The target is UPF0145 protein SAMN04489866_10353 from Peptococcus, shown here as a single chain: MLILTTPLPNGLDSDVAEVLGPVIGEAVVGMHLGKDITAGLRDIFGGRSASYEQELNAAYQDVIQEVEQRAEAMGADAVIGLDFSLTTMGTGSMLAVGACGTAVTLRKKEG

The binder is an antibody Fv, a heavy chain (H:) paired with a light chain (L:), each numbered sequentially from its first residue. This is the starting design: VH: EVQLVESGGGLVQPGGSLRLSCAASGYTDKYDYMNWVRQAPGKGLEWMGWIYISNGTTIYADSVKGRFTFSLDTSKSTAYLQMNSLRAEDTAVYYCARFKFFLGLAYWGQGTLVTVSS VL: DIQMTQSPSSLSASVGDRVTITCKASQNIYRRLAWYQQKPGKAPKALIYSASTLQSGVPYRFSGSGSGTDFTLTISSLQPEDFATYYCQQLYSELYTFGQGTKVEIK

This is the structural model for those sequences.
Amino acid sequence: MLILTTPLPNGLDSDVAEVLGPVIGEAVVGMHLGKDITAGLRDIFGGRSASYEQELNAAYQDVIQEVEQRAEAMGADAVIGLDFSLTTMGTGSMLAVGACGTAVTLRKKEG
Amino acid sequence: EVQLVESGGGLVQPGGSLRLSCAASGYTDKYDYMNWVRQAPGKGLEWMGWIYISNGTTIYADSVKGRFTFSLDTSKSTAYLQMNSLRAEDTAVYYCARFKFFLGLAYWGQGTLVTVSS
Amino acid sequence: DIQMTQSPSSLSASVGDRVTITCKASQNIYRRLAWYQQKPGKAPKALIYSASTLQSGVPYRFSGSGSGTDFTLTISSLQPEDFATYYCQQLYSELYTFGQGTKVEIK
């Protein structure tokens, strides 16, 4: 399934046939970042804490896979306009990854 | 840790063809995109398009559409840029680049120089 | 196409200076903007994504702000390794256009 963070690109050989509705995915990462969640995220992205980076990356993949599975159940060919959010939860010991997009069907352009 | 290595750049005459390679190692994701970006000498960055790793769907910038083709060999973790009907204005360093979390191009190759000259 | 316009095209600054670079989109791109640093002969390096989120390994002296059409990259205290060209890029539309670049030179 095509997963896009943009509107459907005009350069594809397909158009939106039908808009099926919103699809949502969510995952929670049990990260304890102590006093500074921003510093923890930098450590993950800097490769200094490979385990935290792997957990965050896995959470993004889980969320996208959930979105894809829900869109497939609706009969979609693609998800467009997918948008991610990161939110601290609890006392700053958890991070929530969310995504919302629009499930659509596609039809091939005449040409 | 994603690493990207471009190869295949060189000197080519106008009207010629050249195929660039981008070998990827490390992390691979089916929802990811391989982007191609070029930079003419002394100029800014120009985004050329992407190829979707999962199914090979492509988007091209208008400046290269019709002359350039992206492709994949997933068994070798390698993306290709086929350039045809080359012009002097195609002289540039060519980069491949990948997203981190779909939010920005975090992984870049070192670039490969293509010179189109008589 | 979404056009990205950077200002200034170049600037001269001293170590320790506060440097501000702006990027303007021709239409609303929400927060779908990234910043890159490029040194001569090197590939670009990602600094910021989603307008304000620092990429891994990027020092805290770098910050990004803005949404909609107007965006800013700030270096709070310029260091010798920060002399480079900086690019913004919109990631909202299918043609992920770059700004023209801003060269930061040593005074």
């Amino acid at each position: 399934m095509l997963i896009l963070t943009t509107p459907l690109p005009n350069g594809l050989d397909s158009d939106v046939a039908e808009v099926l509705g919103p699809v949502i995915g969510e995952a929670v990462v049990g990260m304890h970042l102590g006093k500074d969640i921003t510093a923890g995220l930098r450590d993950i992205f800097g490769g200094r804490s490979a385990s935290y980076e792997q957990e965050l990356n896995a959470a993004y993949q889980d969320v996208i896979q959930e979105v894809e599975q829900r869109a497939e159940a609706m009969g979609a060919d693609a998800v467009i306009g997918l948008d991610f959010s990161l939110t601290t939860m609890g006392t700053g010991s958890m991070l929530a990854v969310g995504a919302c997009g629009t499930a659509v069907t596609l039809r091939k352009k005449e040409g | 840790e994603v690493q990207l290595v471009e190869s295949g750049g060189g000197l080519v005459q106008p009207g010629g063809s050249l195929r660039l390679s981008c070998a990827a190692s490390g992390y691979t994701d089916k929802y990811d995109y391989m982007n191609w970006v070029r930079q003419a000498p002394g100029k800014g960055l120009e985004w050329m398009g992407w190829i979707y790793i999962s199914n090979g769907t492509t988007i091209y910038a208008d400046s290269v559409k019709g002359r350039f083709t992206f492709s994949l060999d997933t068994s070798k973790s390698t993306a290709y840029l086929q350039m045809n009907s080359l012009r002097a204005e195609d002289t540039a360093v060519y980069y491949c680049a990948r997203f981190k979390f779909f939010l920005g191009l975090a992984y870049w190759g070192q670039g490969t120089l293509v010179t189109v000259s008589s | 196409d979404i056009q990205m316009t950077q200002s200034p095209s170049s600037l001269s600054a001293s170590v320790g200076d506060r440097v501000t670079i702006t990027c303007k989109a021709s239409q609303n791109i929400y927060r779908r903007l990234a910043w890159y640093q490029q040194k001569p002969g090197k590939a670009p390096k990602a600094l910021i994504y989603s307008a304000s989120t620092l990429q891994s390994g990027v020092p805290y002296r770098f910050s990004g702000s803005g949404s909609g059409t107007d965006f800013t990259l700030t270096i709070s205290s310029l260091q010798p390794e920060d002399f480079a060209t900086y690019y913004c890029q919109q990631l909202y539309s299918e043609l992920y256009t770059f700004g023209q670049g801003t060269k930061v030179e040593i005074k």

The structures and the binding outcomes below are all computed, not measured, so experiments could tell a different story.

The site combines three target surfaces. One is a helix with polar and acidic positions (E53, N57, Q61, Q65, E68) alongside Y60 and I64. The second is the N-terminal loop, from M1 to L12, which is mostly greasy. The third is a strand carrying L82, D83 and F84. In the starting model, CDR-H1 lies along the helix, CDR-H2 covers the N-terminal loop, CDR-H3 sits near the middle, and the light chain reaches D83 and the loop around P9 and N10.

Each variant is compared with the reference, meaning the best design so far. A variant predicted to bind better becomes the new reference.

## Trial 1: CDR-H3 and CDR-L1

Problem: In CDR-H3, H:K100 forms a salt bridge with target E53, and H:F102 packs on T5, I64 and F84. In CDR-L1, L:R32 pairs with D83, packs on T5 and hydrogen-bonds to the backbone of T5 and L82. Comment on whether H:K100→Y/H:F102→V/L:R32→T favours or disfavours binding to the target.

Solution: It is predicted to disfavour binding, by a wide margin, so the reference stays. The model gives no reliable placement for the new side chains. One likely factor is L:R32→T, which removes the positive charge facing D83, though the three mutations can't be separated.

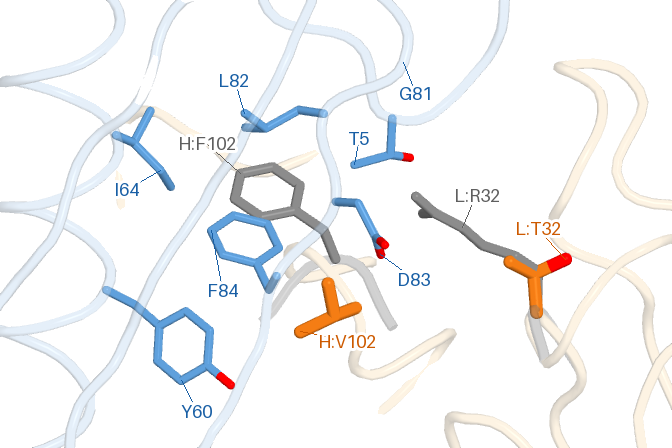
Close-up of H:F102→V and L:R32→T laid onto the earlier design's pose, with old side chains gray, new ones orange and target residues T5, Y60, I64, G81, L82, D83 and F84 blue. These views use one predicted model apiece and draw its polar contacts as dashes; the description keeps to bonds found in a majority of the models.

## Trial 2: CDR-H3 and a light-chain framework position

Problem: H:K100 still has its salt bridge with E53. H:Y107, also in CDR-H3, only grazes E53, and the framework residue L:Y49 makes slight contact with F45. Does H:K100→I/H:Y107→N/L:Y49→L make this binder stickier to the target?

Solution: No, the prediction is about equally sticky, and the reference is kept. None of the three new side chains holds a steady contact. Meanwhile H:F101 trades its packing on N57 and Y60 for I3, T5 and I64, while H:F102 loses T5. The new greasy contacts may offset the lost salt bridge.

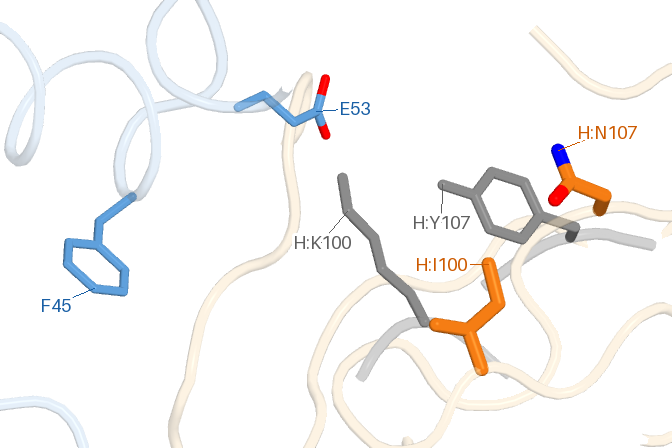
Close-up of H:K100→I and H:Y107→N, with target residues F45 and E53.

## Trial 3: two tyrosines in CDR-L3

Problem: L:Y96 packs on target T6, and L:Y92 lightly touches T6 and P7. Would the L:Y92→I/L:Y96→T variant be a stronger or a weaker candidate for binding the target?

Solution: Much weaker, according to the model, so the reference is unchanged. The new residues have no trustworthy pose. Both mutations remove an aromatic ring next to the T6–P7 stretch, which probably costs packing, but the pair doesn't show which loss matters more.

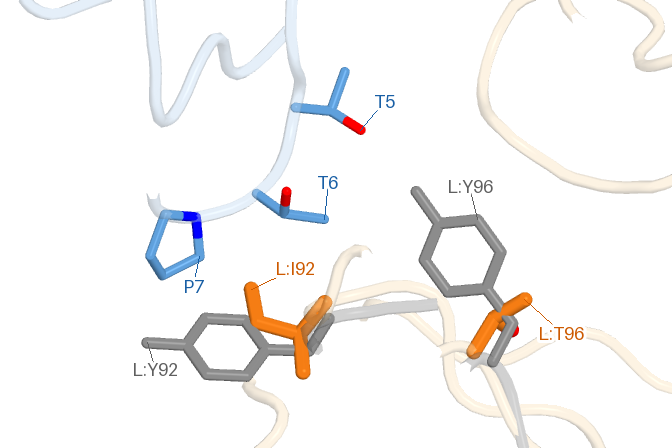
Close-up of L:Y92→I and L:Y96→T laid onto the earlier design's pose, with target residues T5, T6 and P7.

## Trial 4: CDR-H1 meets the helix

Problem: H:Y31 in CDR-H1 packs on I3, I64, Q65 and E68 and hydrogen-bonds to E68. L:S93 in CDR-L3 brushes T6. If the binder carried H:Y31→S/L:S93→T, would its binding to the target get stronger?

Solution: No, it is predicted to weaken greatly instead, and the reference stays. Neither new side chain is placed with confidence. Serine is far too small to cover what the tyrosine covered, which is the likelier problem, given how little L:S93 touches.

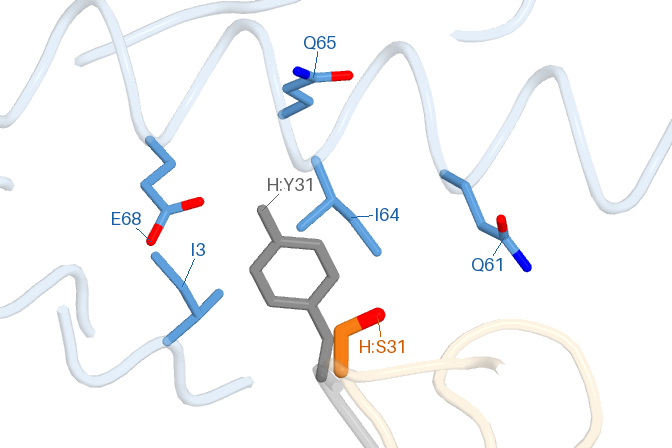
Close-up of H:Y31→S, with target residues I3, Q61, I64, Q65 and E68.

## Trial 5: three changes in CDR-H1

Problem: H:D29 hydrogen-bonds to Q61. H:Y31 has its contacts with I3, I64, Q65 and E68. H:Y33 packs on L4 and hydrogen-bonds to the backbone of I3. We are deciding which designs to keep, so should the H:D29→G/H:Y31→H/H:Y33→T variant bind the target worse than the running best?

Solution: Yes, far worse than the reference in the model, so nothing is carried forward. The new loop has no dependable pose. Histidine is smaller than tyrosine and may cover the helix less well, but with three mutations at once the blame can't be assigned.

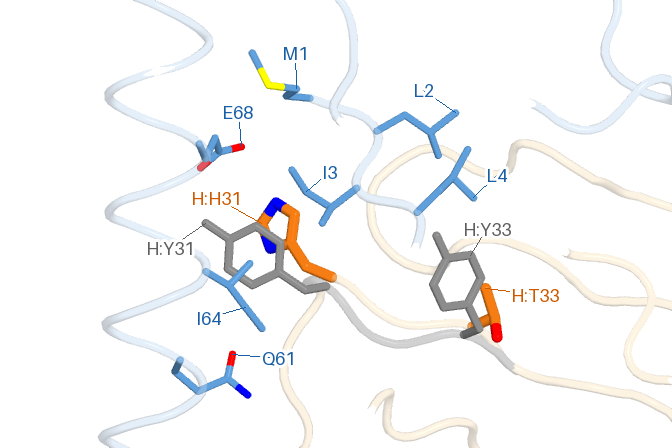
Close-up of H:Y31→H and H:Y33→T laid onto the earlier design's pose, with target residues M1, L2, I3, L4, Q61, I64 and E68.

## Trial 6: charge near E53

Problem: H:K100 forms the salt bridge with E53, while L:S56 in CDR-L2 has no steady contact with the target. Does H:K100→E/L:S56→I strengthen the binding of the binder to the target?

Solution: No, binding is predicted to get weaker, a plain loss, and the reference stays. L:I56 does gain packing on A50 and E53. But H:E100 now puts a negative charge close to the negative E53, and that repulsion probably outweighs the gain.

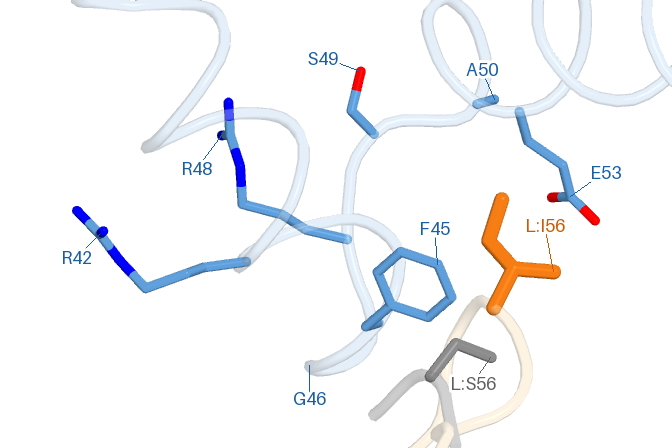
Close-up of L:S56→I, with target residues R42, F45, G46, R48, S49, A50 and E53.

## Trial 7: three conservative and less conservative swaps

Problem: H:Y31 packs on I3, I64, Q65 and E68 and hydrogen-bonds to E68. H:F102 packs on T5, I64 and F84. L:E94 in CDR-L3 packs on P9 and N10 and hydrogen-bonds to the backbone of N10 and G11. Comment on whether H:Y31→F/H:F102→D/L:E94→D favours or disfavours binding.

Solution: The model says it strongly disfavours binding, so the reference is retained. No confident contacts can be read for the new residues. The clearest suspect is H:F102→D, which puts a charge where a greasy ring sat against I64 and F84, but the other two may contribute.

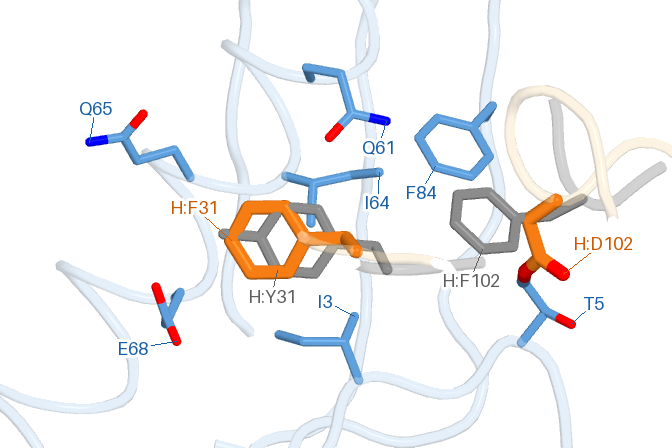
Close-up of H:Y31→F and H:F102→D, with target residues I3, T5, Q61, I64, Q65, E68 and F84.

## Trial 8: CDR-H2 at the N-terminus

Problem: H:Y52 in CDR-H2 packs on target L2 and hydrogen-bonds to the backbone of M1. L:S56 has no steady contact. Does H:Y52→D/L:S56→N make this binder stickier to the target?

Solution: No, it is predicted to be much less sticky, and the reference remains. The model can't settle the new side chains. Aspartate is small and charged, so it is a poor replacement for a tyrosine against greasy L2, which may explain the drop.

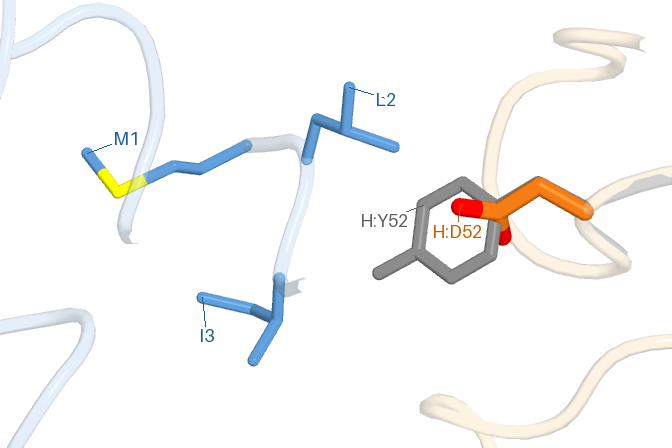
Close-up of H:Y52→D laid onto the earlier design's pose, with target residues M1, L2 and I3.

## Trial 9: CDR-H1 and CDR-H3 along the helix

Problem: H:D29 hydrogen-bonds to Q61, and H:K100 forms its salt bridge with E53. Would the H:D29→Y/H:K100→I variant be a stronger or a weaker candidate for binding the target?

Solution: Stronger, by the model's estimate, so both mutations enter the reference. H:Y29 now packs on Q61, while H:I100 only skims E53 and N57. The larger aromatic surface at position 29 is a plausible source of the gain, since H:K100→I came out neutral in its earlier combination, but neither mutation was tested alone.

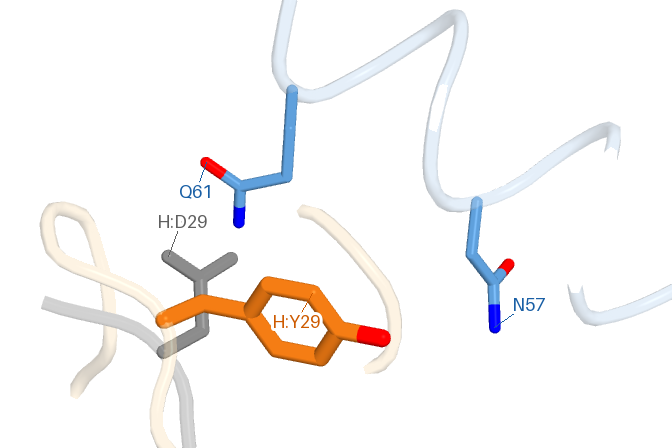
Close-up of H:D29→Y, with target residues N57 and Q61.

## Trial 10: two aromatics become leucine

Problem: In the new reference, H:Y31 packs on I3, Q61, I64, Q65 and E68 and hydrogen-bonds to E68. H:F101 in CDR-H3 packs on N57 and Y60. If the binder carried H:Y31→L/H:F101→L, would its binding to the target get stronger?

Solution: No, a large loss is predicted instead, and the reference stands. The new leucines have no reliable pose. Leucine is greasy but can't make the hydrogen bond to E68 that tyrosine makes, a likely part of the cost.

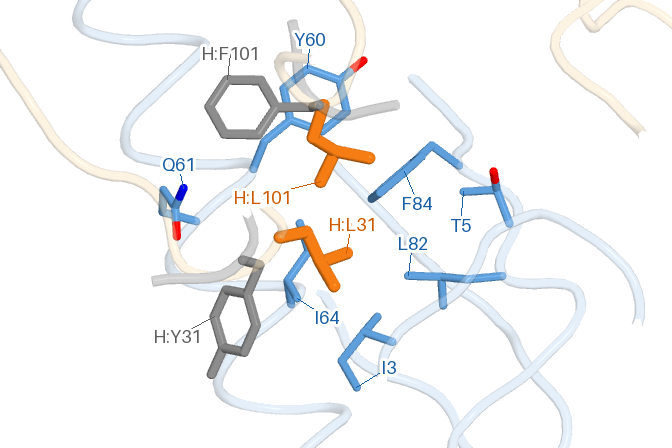
Close-up of H:Y31→L and H:F101→L laid onto the earlier design's pose, with target residues I3, T5, Y60, Q61, I64, L82 and F84.

## Trial 11: one contact residue and two bystanders

Problem: L:R32 forms a salt bridge with D83 and hydrogen-bonds to the backbone of T5 and L82. H:Y27 in CDR-H1 and L:T53 in CDR-L2 have no steady target contact. Should the H:Y27→F/L:R32→K/L:T53→N variant bind the target worse than the running best?

Solution: No, it should bind better, the model suggests, and all three mutations are carried forward. L:K32 keeps the salt bridge with D83, though the backbone hydrogen bonds drop out. The other two still touch nothing steadily. Retained positive charge fits with D83, but the contacts don't explain the improvement itself.

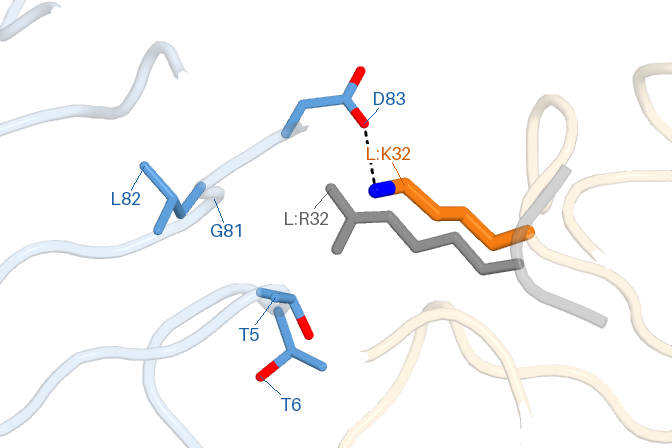
Close-up of L:R32→K, with target residues T5, T6, G81, L82 and D83.

## Trial 12: a lysine in CDR-H1

Problem: H:Y31 now also hydrogen-bonds to Q61 through its own backbone, besides its E68 hydrogen bond and its packing on I3, Q61, I64, Q65 and E68. H:F102 packs on T5, I64 and F84. Does H:Y31→K/H:F102→V strengthen the binding of the binder to the target?

Solution: No, binding is predicted to become far weaker, and the reference is kept. Neither replacement is confidently placed. Lysine could in principle suit E68, but it lacks tyrosine's aromatic ring, and that loss may dominate.

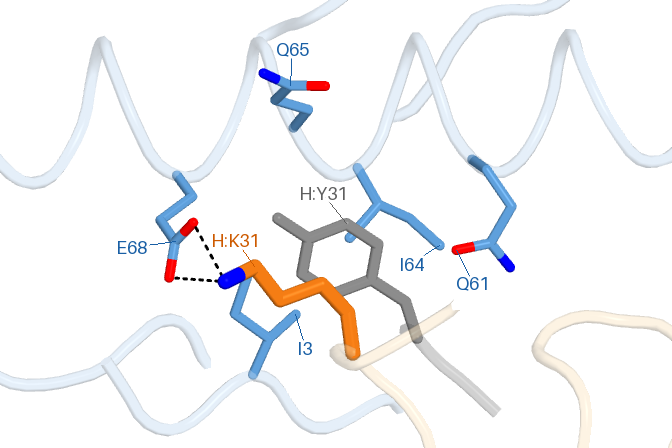
Close-up of H:Y31→K, with target residues I3, Q61, I64, Q65 and E68.

## Trial 13: positions without steady contacts

Problem: H:S54 in CDR-H2 and H:L103 in CDR-H3 both lack steady contact with the target. Comment on whether H:S54→G/H:L103→N favours or disfavours binding.

Solution: It is predicted to disfavour binding heavily, so the reference doesn't change. The replacements make no steady contact either, so the contacts offer no explanation. A residue can matter without touching the target, for instance by supporting its own loop, but nothing here demonstrates that.

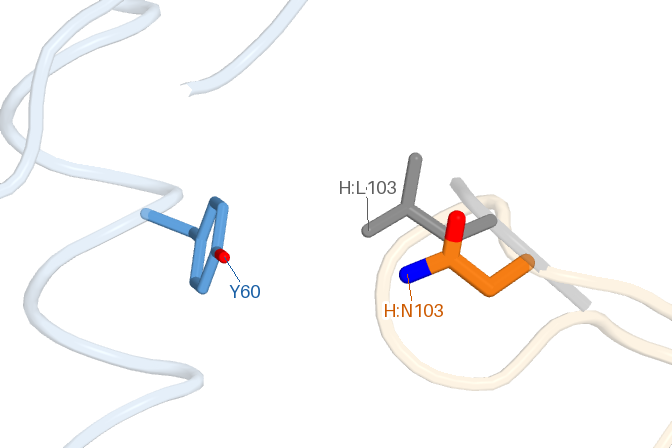
Close-up of H:L103→N, with target residue Y60.

## Trial 14: CDR-H1 and the tip of CDR-H3

Problem: H:Y33 packs on L4 and hydrogen-bonds to the backbone of I3. H:F102 packs on T5, I64 and F84. Does H:Y33→S/H:F102→P make this binder stickier to the target?

Solution: Yes, stickier in the model's view, and both mutations join the reference. The pose shifts. H:S33 has no steady contact, and H:P102 packs on Y60 and F84. H:Y52 takes over the packing on L4 and the hydrogen bond to the backbone of I3, while H:F101 gains T5. H:Y29 loses N57, and H:Y31 loses its Q61 contacts. The replacement contacts probably compensate for those lost, though the pair can't be split.

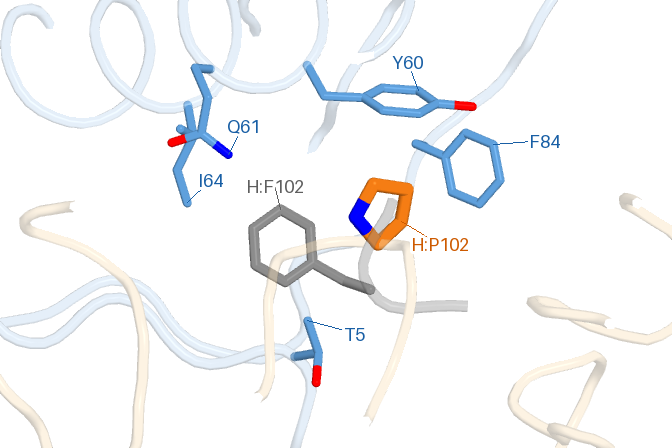
Close-up of H:F102→P, with target residues T5, Y60, Q61, I64 and F84.

## Trial 15: around Y60

Problem: H:Y29 packs on Q61, and H:L103 barely reaches N57 and Y60. In this shifted pose L:Y49 hydrogen-bonds to Y60 and packs on Y60 and F84. Would the H:Y29→N/H:L103→V/L:Y49→L variant be a stronger or a weaker candidate?

Solution: Considerably weaker, the prediction says, so the reference holds. The new side chains have no firm pose. L:Y49→L was part of a neutral variant earlier, when that tyrosine hardly touched the target. Now it would give up a hydrogen bond and aromatic packing, which may be one cause among the three.

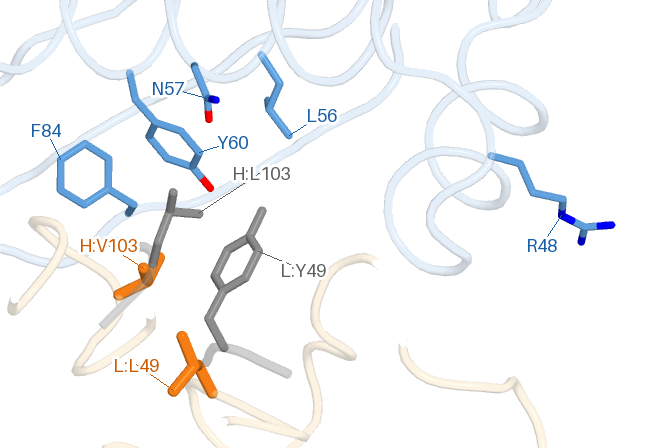
Close-up of L:Y49→L and H:L103→V, with target residues R48, L56, N57, Y60 and F84.

## Trial 16: phenylalanines in CDR-H3

Problem: H:P102 packs on Y60 and F84, and H:L103 lightly touches N57 and Y60. If the binder carried H:P102→F/H:L103→F, would its binding to the target get stronger?

Solution: No, it is expected to weaken severely, and the reference stays. H:F102 keeps the contacts with Y60 and F84, and H:F103 packs on N57 and Y60. H:Y29 also gains N57, H:F101 gains I3, and L:K32 regains its salt bridge with D83. Against that, H:Y52 loses L4 and L:Y49 loses its hydrogen bond to Y60. This tally doesn't clearly explain so large a drop.

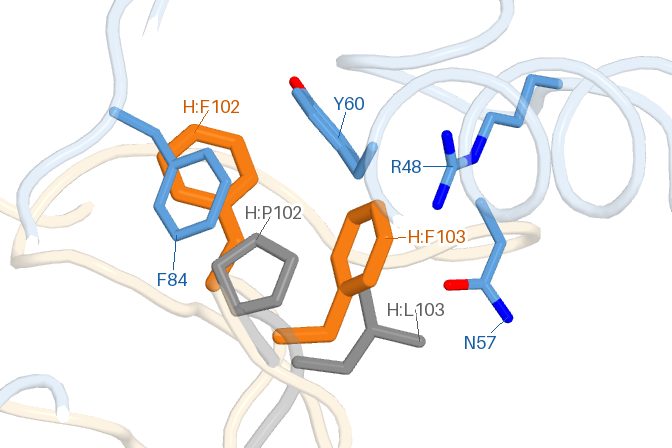
Close-up of H:P102→F and H:L103→F, with target residues R48, N57, Y60 and F84.

## Trial 17: the light-chain edge

Problem: L:L54 in CDR-L2 hydrogen-bonds to R48 through its own backbone, and L:S93 in CDR-L3 grazes T6. Should the L:L54→M/L:S93→N variant bind the target worse than the running best?

Solution: No, about the same as the reference, on the model's reckoning, so the reference is kept. L:M54 retains the backbone hydrogen bond, as expected for a contact that doesn't use the side chain. L:N93 grazes T6 and P7, while L:E94 loses its packing on N10 and its hydrogen bond to the backbone of G11.

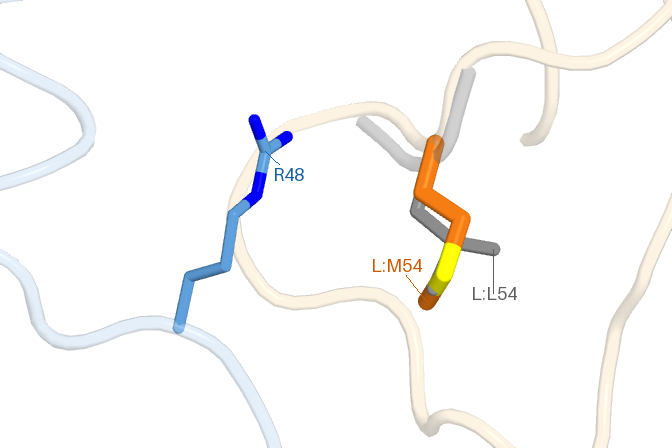
Close-up of L:L54→M, with target residue R48.

## The final design

The overall best is the variant from trial 14, predicted to bind far better than the starting design. It carries H:Y27→F, H:D29→Y, H:Y33→S, H:K100→I, H:F102→P, L:R32→K and L:T53→N: VH: EVQLVESGGGLVQPGGSLRLSCAASGFTYKYDSMNWVRQAPGKGLEWMGWIYISNGTTIYADSVKGRFTFSLDTSKSTAYLQMNSLRAEDTAVYYCARFIFPLGLAYWGQGTLVTVSS VL: DIQMTQSPSSLSASVGDRVTITCKASQNIYRKLAWYQQKPGKAPKALIYSASNLQSGVPYRFSGSGSGTDFTLTISSLQPEDFATYYCQQLYSELYTFGQGTKVEIK

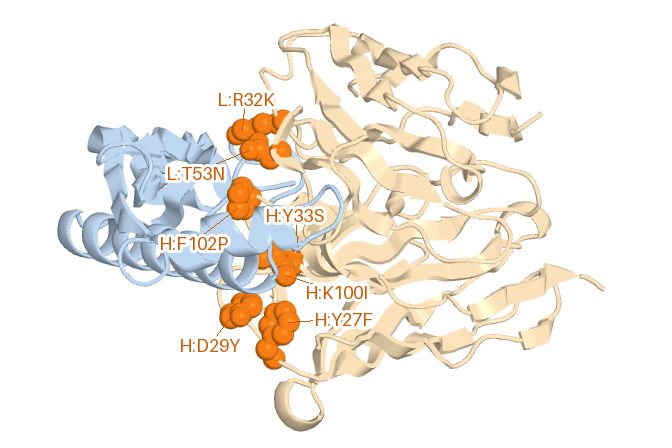
The whole final complex, with the target pale blue, the binder pale orange and the side chains that differ from the start shown as orange spheres.

## What this target wants from a binder

Along the helix, the predictions favor tyrosine at H:31, which reaches I3, I64, Q65 and E68. Serine, histidine, phenylalanine, leucine and lysine all appeared in much weaker variants, though always with other mutations. Tyrosine also looks good at H:29, against Q61, while glycine and asparagine appeared only in losing combinations. Near E53, H:100 tolerates isoleucine in place of lysine. Glutamate is best avoided there, since like charges meet.

At the N-terminal loop, keep H:Y52 for L2, L4 and the backbone of I3, and avoid aspartate. H:33 can be serine when H:102 is proline, a pairing tested only together. Proline at H:102 suits Y60 and F84 in the shifted pose, whereas valine and aspartate sat in poor variants. Leave H:L103 alone: asparagine, valine and phenylalanine all came with large predicted losses, for reasons the contacts don't settle.

On the light chain, L:32 should carry a positive charge for D83. Lysine works in the best design, and threonine appeared in a much weaker one. Keep the tyrosines at L:92 and L:96 by T6 and P7, and L:Y49 now that it engages Y60. L:E94 also looks worth keeping for N10 and G11, although its one direct test was mixed with other changes. L:54 has more freedom, because its contact comes from the backbone.